The target is general secretion pathway protein G from Desulfobotulus.

Target sequence: MIDILQRLVLAAAVSGAIALNMDEIQGFYEETMTASQRVTAAGDLRSISIMLDYEFMQSGRYPSERNFERWLQQRFQENELRELNRDQWGNTYRYSTGPDRRSFVLASAGPDGEFDTEDDMIRTGP

Starting nanobody, numbered sequentially: QVQLVESVGGLVQPGDSLRLSCAASGPLSYFRNLAWFRQVPGKEREFVSHIVLEEFKRYADSVEGRFTISRDSAKRTVYLQMNTLAPEDTAAYYCAANSDEMIYPKNPKSYDSWGQGTLVTVSS

The predicted pose of the binder on its target:
């Protein structure tokens, strides 16, 4: 009788503590997931940029804007790299080259999927 | 230690033009990313324009078509040409720089070097 009542009181207290902290727990989870995705997204941009720089060293030019997606897809397959044709949020990259294809800007729109916001991340080269 | 020094701003009339410059004292590599931000009293610092590698430019929607960013690498200077100024453009203008290959160009936290700011007032 007393053991059953003590267990019921403990279960109610635990359930209440979980309920009172659910928003805080969910907020922490979302922050951690976003931070992890941002770290991975930065690493992905760096990996793509290294492949771009290697192409530049071999041929003297970065891939054209028109051919970038195909070029990137080929580099996955040839190097057995994980798929890098979309950012961590499933969006295609924006890729631009300078004159004579001797410089580039590679951009990810970030979590909101919209370019031209504060969470846009760019990497440039050479 | 890169120092950024903005030109003196000014008081102008609506429709006038004004050119700001920002000279830097450090090695050229510290000028990979150059930007202008502005701050209206009581509001957060807002993005105006960004340039990287002398050729890739970005503008806030509110200034696109009216403002032009440029740089002179030999002079280590970034410029902001402001045309068709309106009272809404009244703000303290800041230049900013970052040397990194990866940046959030519209986020002020991405920039590690800042000028002191210069006031531009467009009379109403």
């Amino acid at each position: 009788m007393i053991d059953i009542l003590q267990r019921l009181v403990l279960a109610a207290a635990v359930s209440g503590a979980i309920a009172l902290n659910m928003d805080e727990i969910q907020g922490f989870y979302e922050e951690t997931m976003t931070a992890s995705q941002r770290v991975t997204a930065a690493g992905d941009l760096r990996s793509i940029s290294i492949m771009l720089d290697y192409e530049f060293m071999q041929s003297g030019r970065y891939p054209s804007e028109r051919n970038f997606e195909r070029w990137l897809q080929q580099r996955f397959q040839e190097n057995e790299l994980r798929e890098l044709n979309r950012d961590q949020w499933g969006n295609t990259y924006r890729y631009s080259t300078g004159p004579d294809r001797r410089s580039f800007v590679l951009a990810s729109a970030g979590p909101d999927g919209e370019f031209d916001t504060e969470d846009d991340m760019i990497r440039t080269g050479p | 230690q890169v120092q950024l020094v903005e030109s003196v701003g000014g008081l102008v009339q609506p429709g006038d033009s004004l050119r700001l410059s920002c000279a830097a004292s450090g090695p050229l590599s510290y000028f990979r990313n150059l930007a202008w931000f502005r701050q209206v009293p009581g509001k957060e610092r807002e993005f105006v324009s960004h340039i990287v590698l002398e050729e890739f430019k970005r503008y806030a929607d509110s200034v696109e078509g009216r403002f032009t960013i440029s740089r002179d690498s030999a002079k280590r200077t970034v410029y902001l040409q402001m045309n068709t100024l309106a009272p809404e453009d009244t703000a303290a203008y800041y230049c900013a720089a970052n040397s990194d290959e990866m940046i959030y160009p519209k986020n002020p936290k991405s920039y590690d070097s800042w000028g002191q700011g210069t006031l531009v007032t467009v009379s109403s």

Every structure and binding outcome described here is a computational prediction, not a measurement.

In the binder's CDR2, Phe56 lies across target residues Ser96, Thr97, Gly98, Ser103, Phe104 and Val105. Does F56T make binding tighter, looser or the same? Much looser, the prediction says, and no reliable complex emerges. Threonine is probably too small to cover this stretch of strands and loops.

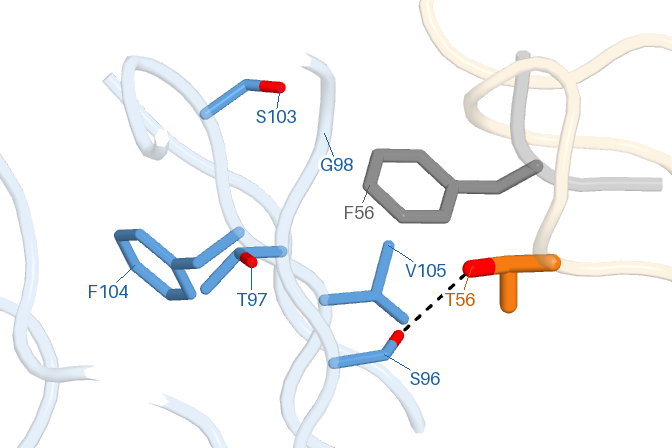
F56T, with the old side chain gray, the new one orange, and target residues including Ser96, Phe104 and Val105 blue. Each close-up shows one of several predicted models, with close polar atoms joined by dashes; the text follows the consensus of the predictions, so the two can differ.

The binder's Met102, in CDR3, touches the target's helical Ala42 and Leu45 and its strand residues Met121 and Arg123. What does M102D do to binding? It is predicted to impair it. Aspartate forms a salt bridge with Arg123 and still meets Met121, but no longer reaches the helix, a loss the bridge apparently cannot repay.

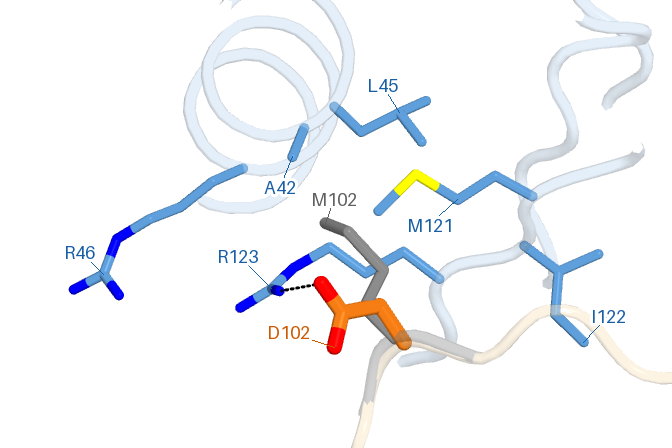
M102D with target Ala42, Leu45, Met121 and Arg123.

How does F56Q, replacing the binder's ring on the Ser96 and Val105 patch, affect complex formation? The complex is predicted to be strongly disfavoured, with no dependable placement of the binder. A flexible, polar glutamine seems a poor substitute for a broad, flat surface.

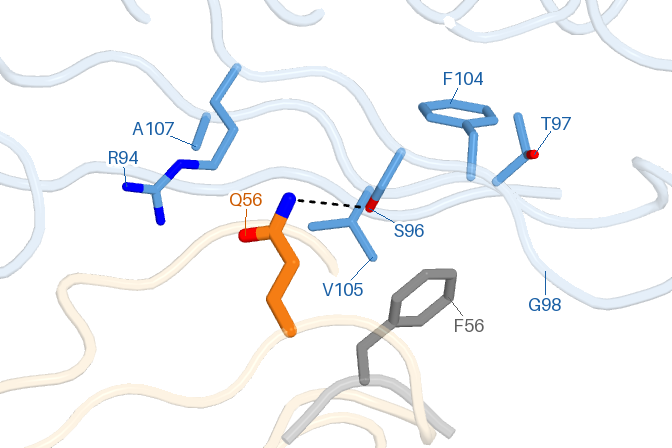
F56Q with target Ser96, Thr97, Phe104 and Val105.

Does M102E, at the binder methionine between the target's helix and strand, enhance binding? No, predicted binding is about the same. Glutamate pairs with Arg123 and touches Met121 and Ala42, though not Leu45. Being longer than aspartate, it may keep enough packing to break even. Methionine stays.

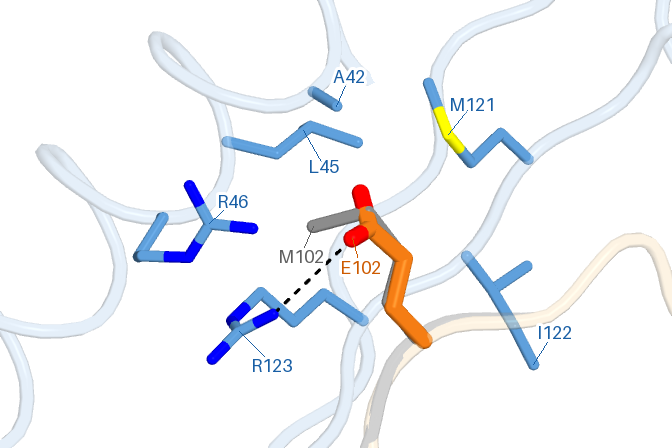
M102E with target Ala42, Leu45, Met121 and Arg123.

The binder's Ile103 rests against target Ile122, and their backbones share a hydrogen bond. Does I103L compromise binding? Yes, in the model it does. Leucine keeps both interactions, so the contacts do not explain the loss. Isoleucine's branching near the backbone may better suit an extended, strand-like shape.

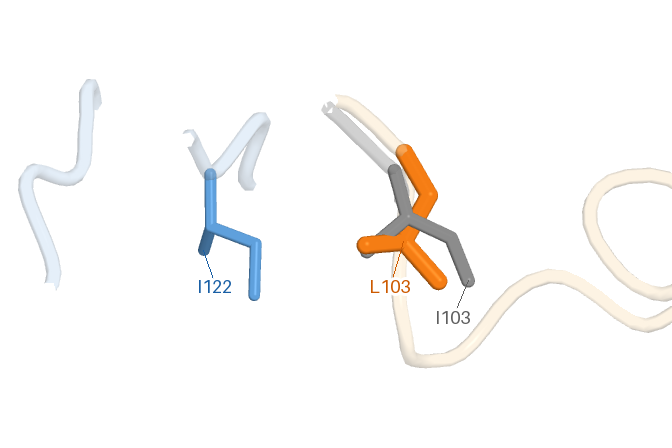
I103L with target Ile122.

Binder Pro105 also sits against target Ile122. With P105L, is binding tighter, looser or the same? It is predicted to be far looser, and the model finds no convincing arrangement. Proline restricts the backbone, and CDR3 may depend on that constraint.

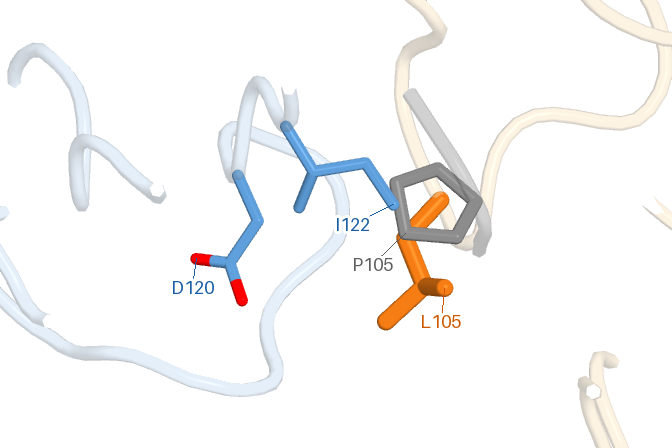
P105L with target Asp120 and Ile122.

What does M102N do to binding, given that the binder's methionine spans target Ala42, Leu45, Met121 and Arg123? It is predicted to impair it severely, leaving no trustworthy complex. Asparagine is short like aspartate but uncharged, so it probably gives up packing without a salt bridge in return.

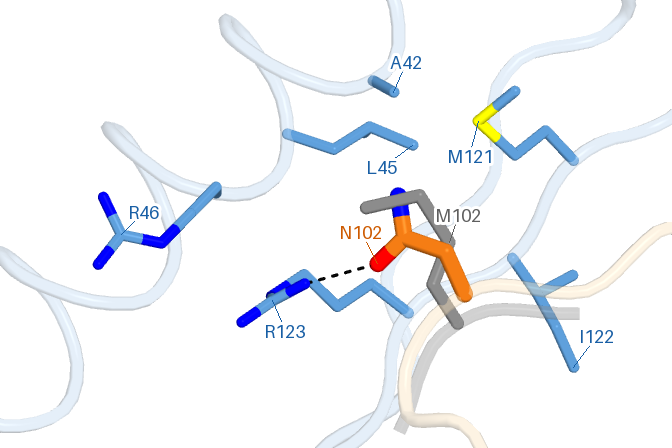
M102N with target Ala42, Leu45, Met121 and Arg123.

Binder Glu101 makes a salt bridge with target Arg123 and a backbone-to-backbone hydrogen bond with Thr124. How does E101Q affect complex formation? The complex is predicted to be favoured. Glutamine keeps the backbone link, packs against and hydrogen-bonds to Arg123, and adds side-chain hydrogen bonds to the backbones of Thr124 and Pro126. An amide can donate hydrogen bonds as well as accept them, which probably suits the end of this target strand. The working design now carries E101Q.

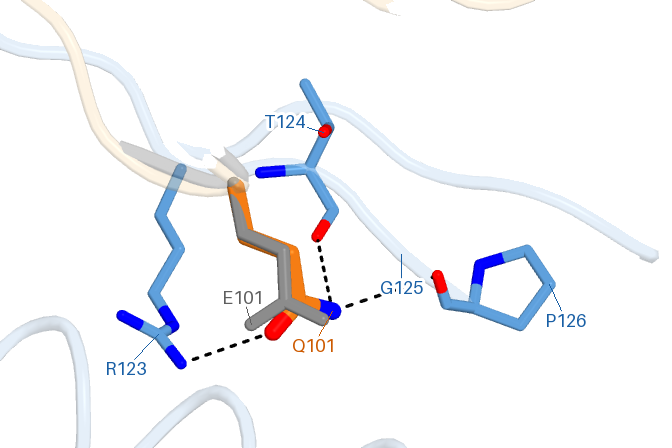
E101Q with target Arg123, Thr124 and Pro126.

In this working design, Phe56 still covers target residues 96–98 and 103–105. Does F56K enhance binding? No, it sharply reduces predicted binding. Lysine touches only Ser96 and Val105, suggesting that a slender, charged chain leaves too much of the patch bare.

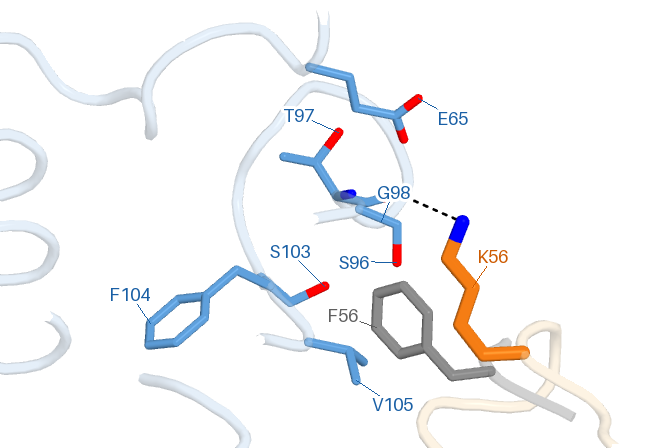
F56K with target Ser96, Gly98, Phe104 and Val105.

Binder Asn107, in CDR3, only grazes Glu118 in an acidic target loop. Does N107R compromise binding? It doesn't; it is predicted to strengthen it. Arginine lies along Glu118, hydrogen-bonds to its backbone and forms a salt bridge with Asp119. Elsewhere, binder Arg58 comes to rest on target Ile122. These gains appear to outweigh the nearby like charge of target Arg38. N107R joins the working design.

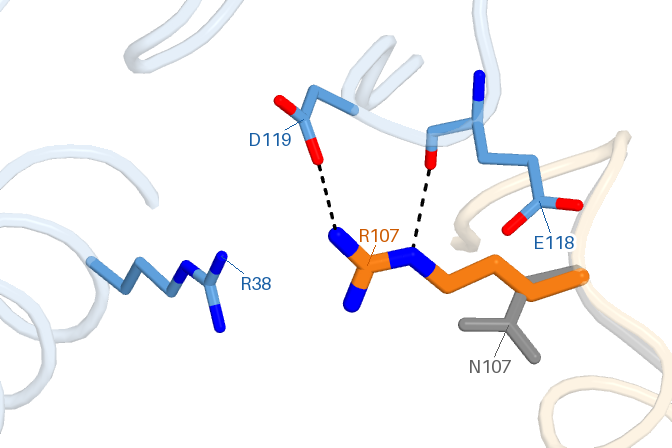
N107R with target Arg38, Glu118 and Asp119.

With Gln101 and Arg107 in place, does F56T, at the binder's ring over Ser96 and Val105, make binding tighter, looser or the same? The prediction is far looser. Threonine touches only Val105, and binder Arg58 leaves Ile122. The improvements in CDR3 apparently cannot offset this loss of coverage.

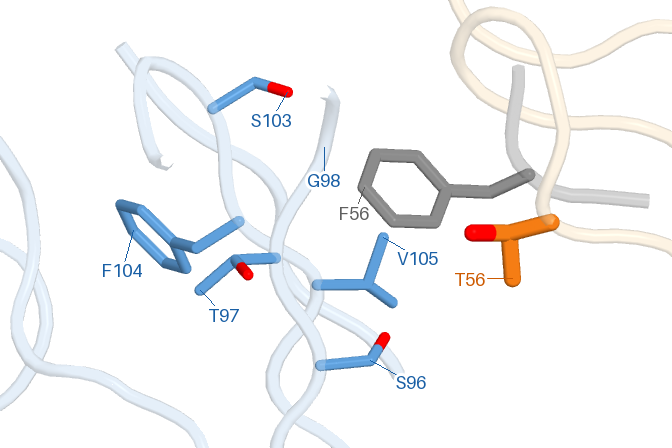
F56T with target Ser96, Gly98, Phe104 and Val105.

In CDR1, binder Arg32 hydrogen-bonds to target Thr124 and the backbone of Pro126. What does R32K do to binding? It is predicted to impair it greatly, and no credible complex results. Lysine preserves the charge, so arginine's reach and forked hydrogen-bonding group are probably what matter.

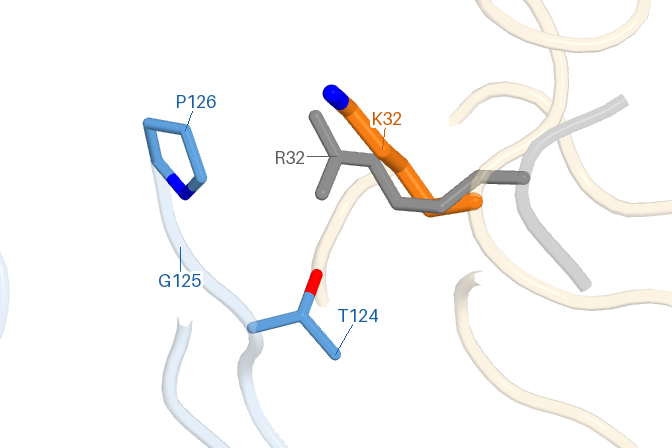
R32K with target Thr124, Gly125 and Pro126.

Binder Lys106, in CDR3, runs along target Asp116, Thr117 and Glu118, and hydrogen-bonds to the Asp116 backbone. How does K106Y affect complex formation? It is predicted to favour it. Tyrosine hydrogen-bonds to Asp116 and packs against Asp116, Thr117 and Asp120. The lysine made no salt bridge despite its acidic neighbours, so a ring with a polar tip may use this spot better. The working design takes on K106Y.

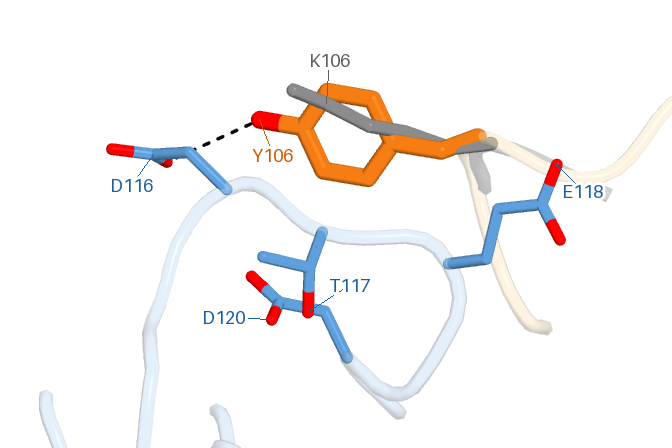
K106Y with target Asp116, Thr117, Glu118 and Asp120.

Does F56N, removing the binder's ring from target residues 96–98 and 103–105, enhance binding? No, predicted binding is roughly unaltered. Asparagine hydrogen-bonds to Ser96 and touches Val105. Binder Leu53 now packs against Ser103 and Val105, while binder Glu55 loses its hydrogen bond to Ser103. The new bond and Leu53's help may make up for the ring, although Tyr106 was absent when the other substitutions here were tried. Phenylalanine is kept.

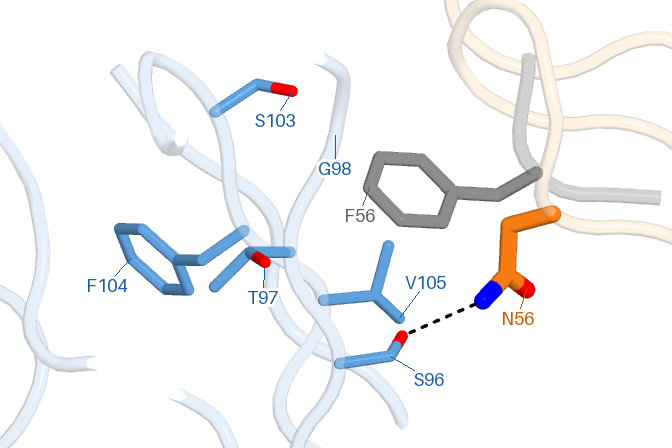
F56N with target Ser96, Ser103 and Val105.

The binder's Tyr106 sits against target Asp116, Thr117 and Asp120. Does Y106G compromise binding? Yes, heavily, according to the prediction. Glycine merely brushes Glu118. Binder Arg58 trades Ile122 for a salt bridge with Asp116, close to the like charge of target Arg94. Losing the side chain probably both empties the site and loosens CDR3.

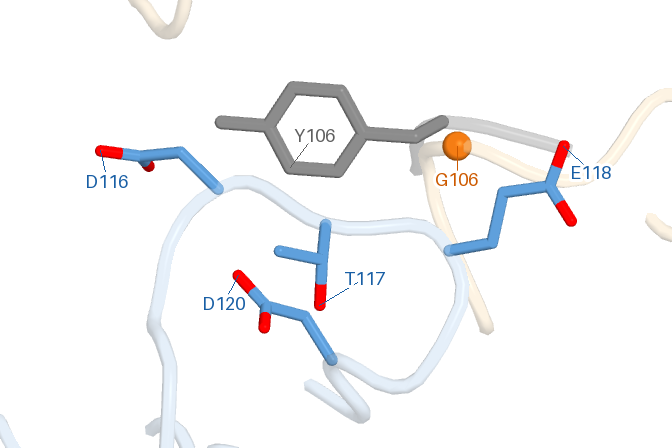
Y106G with target Asp116, Thr117, Glu118 and Asp120.

Is binding tighter, looser or the same with P105F, which replaces the binder's proline against target Ile122? Much looser, by prediction. Phenylalanine touches Ile122 and Asp120, but binder Tyr106 loses Asp120 and binder Arg58 loses Ile122. As with leucine, a bulkier residue lacking proline's constraint seems to unsettle its surroundings.

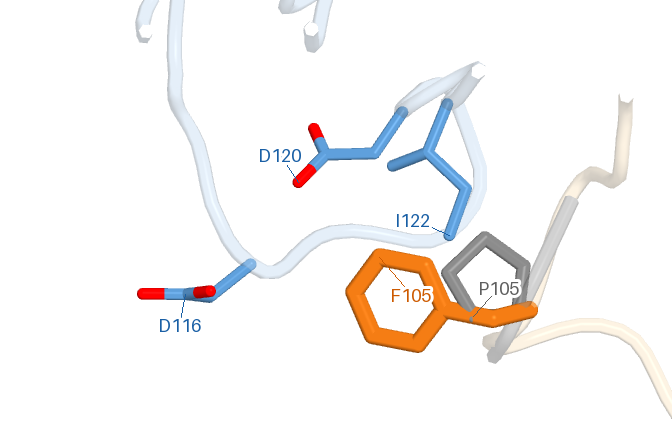
P105F with target Asp116, Asp120 and Ile122.

The best design combines E101Q, K106Y and N107R. It is predicted to bind far better than the starting nanobody, and its interface is modelled with confidence.

Final sequence: QVQLVESVGGLVQPGDSLRLSCAASGPLSYFRNLAWFRQVPGKEREFVSHIVLEEFKRYADSVEGRFTISRDSAKRTVYLQMNTLAPEDTAAYYCAANSDQMIYPYRPKSYDSWGQGTLVTVSS

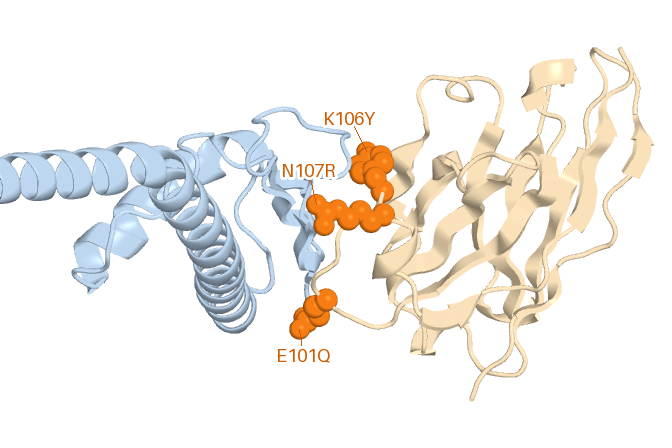
The whole final complex, with the target pale blue, the binder pale orange, and side chains that differ from the start as orange spheres.

For this target, the predictions favour a CDR3 that pairs backbone to backbone with the strand at Ile122 and Thr124. Along it, they prefer glutamine at binder position 101, isoleucine over leucine at 103, and proline over larger hydrophobic residues at 105. Position 102 needs reach toward the target's Ala42: methionine works and glutamate roughly matches it, whereas the shorter aspartate and especially asparagine fall behind.

At the target's acidic loop, Asp116 to Asp120, the predictions favour long or broad binder side chains that both pack and hydrogen-bond: tyrosine at 106 and arginine at 107. Glycine at 106 is best avoided. Binder Tyr104 also lies here, but was never varied.

Outside CDR3, they favour arginine over lysine at binder position 32, facing the target's Thr124 and Pro126, and phenylalanine at 56, covering the patch around Ser96 and Val105. Threonine, glutamine and lysine are costly at 56, and only asparagine, accompanied by new packing from Leu53, is predicted to hold level with the ring.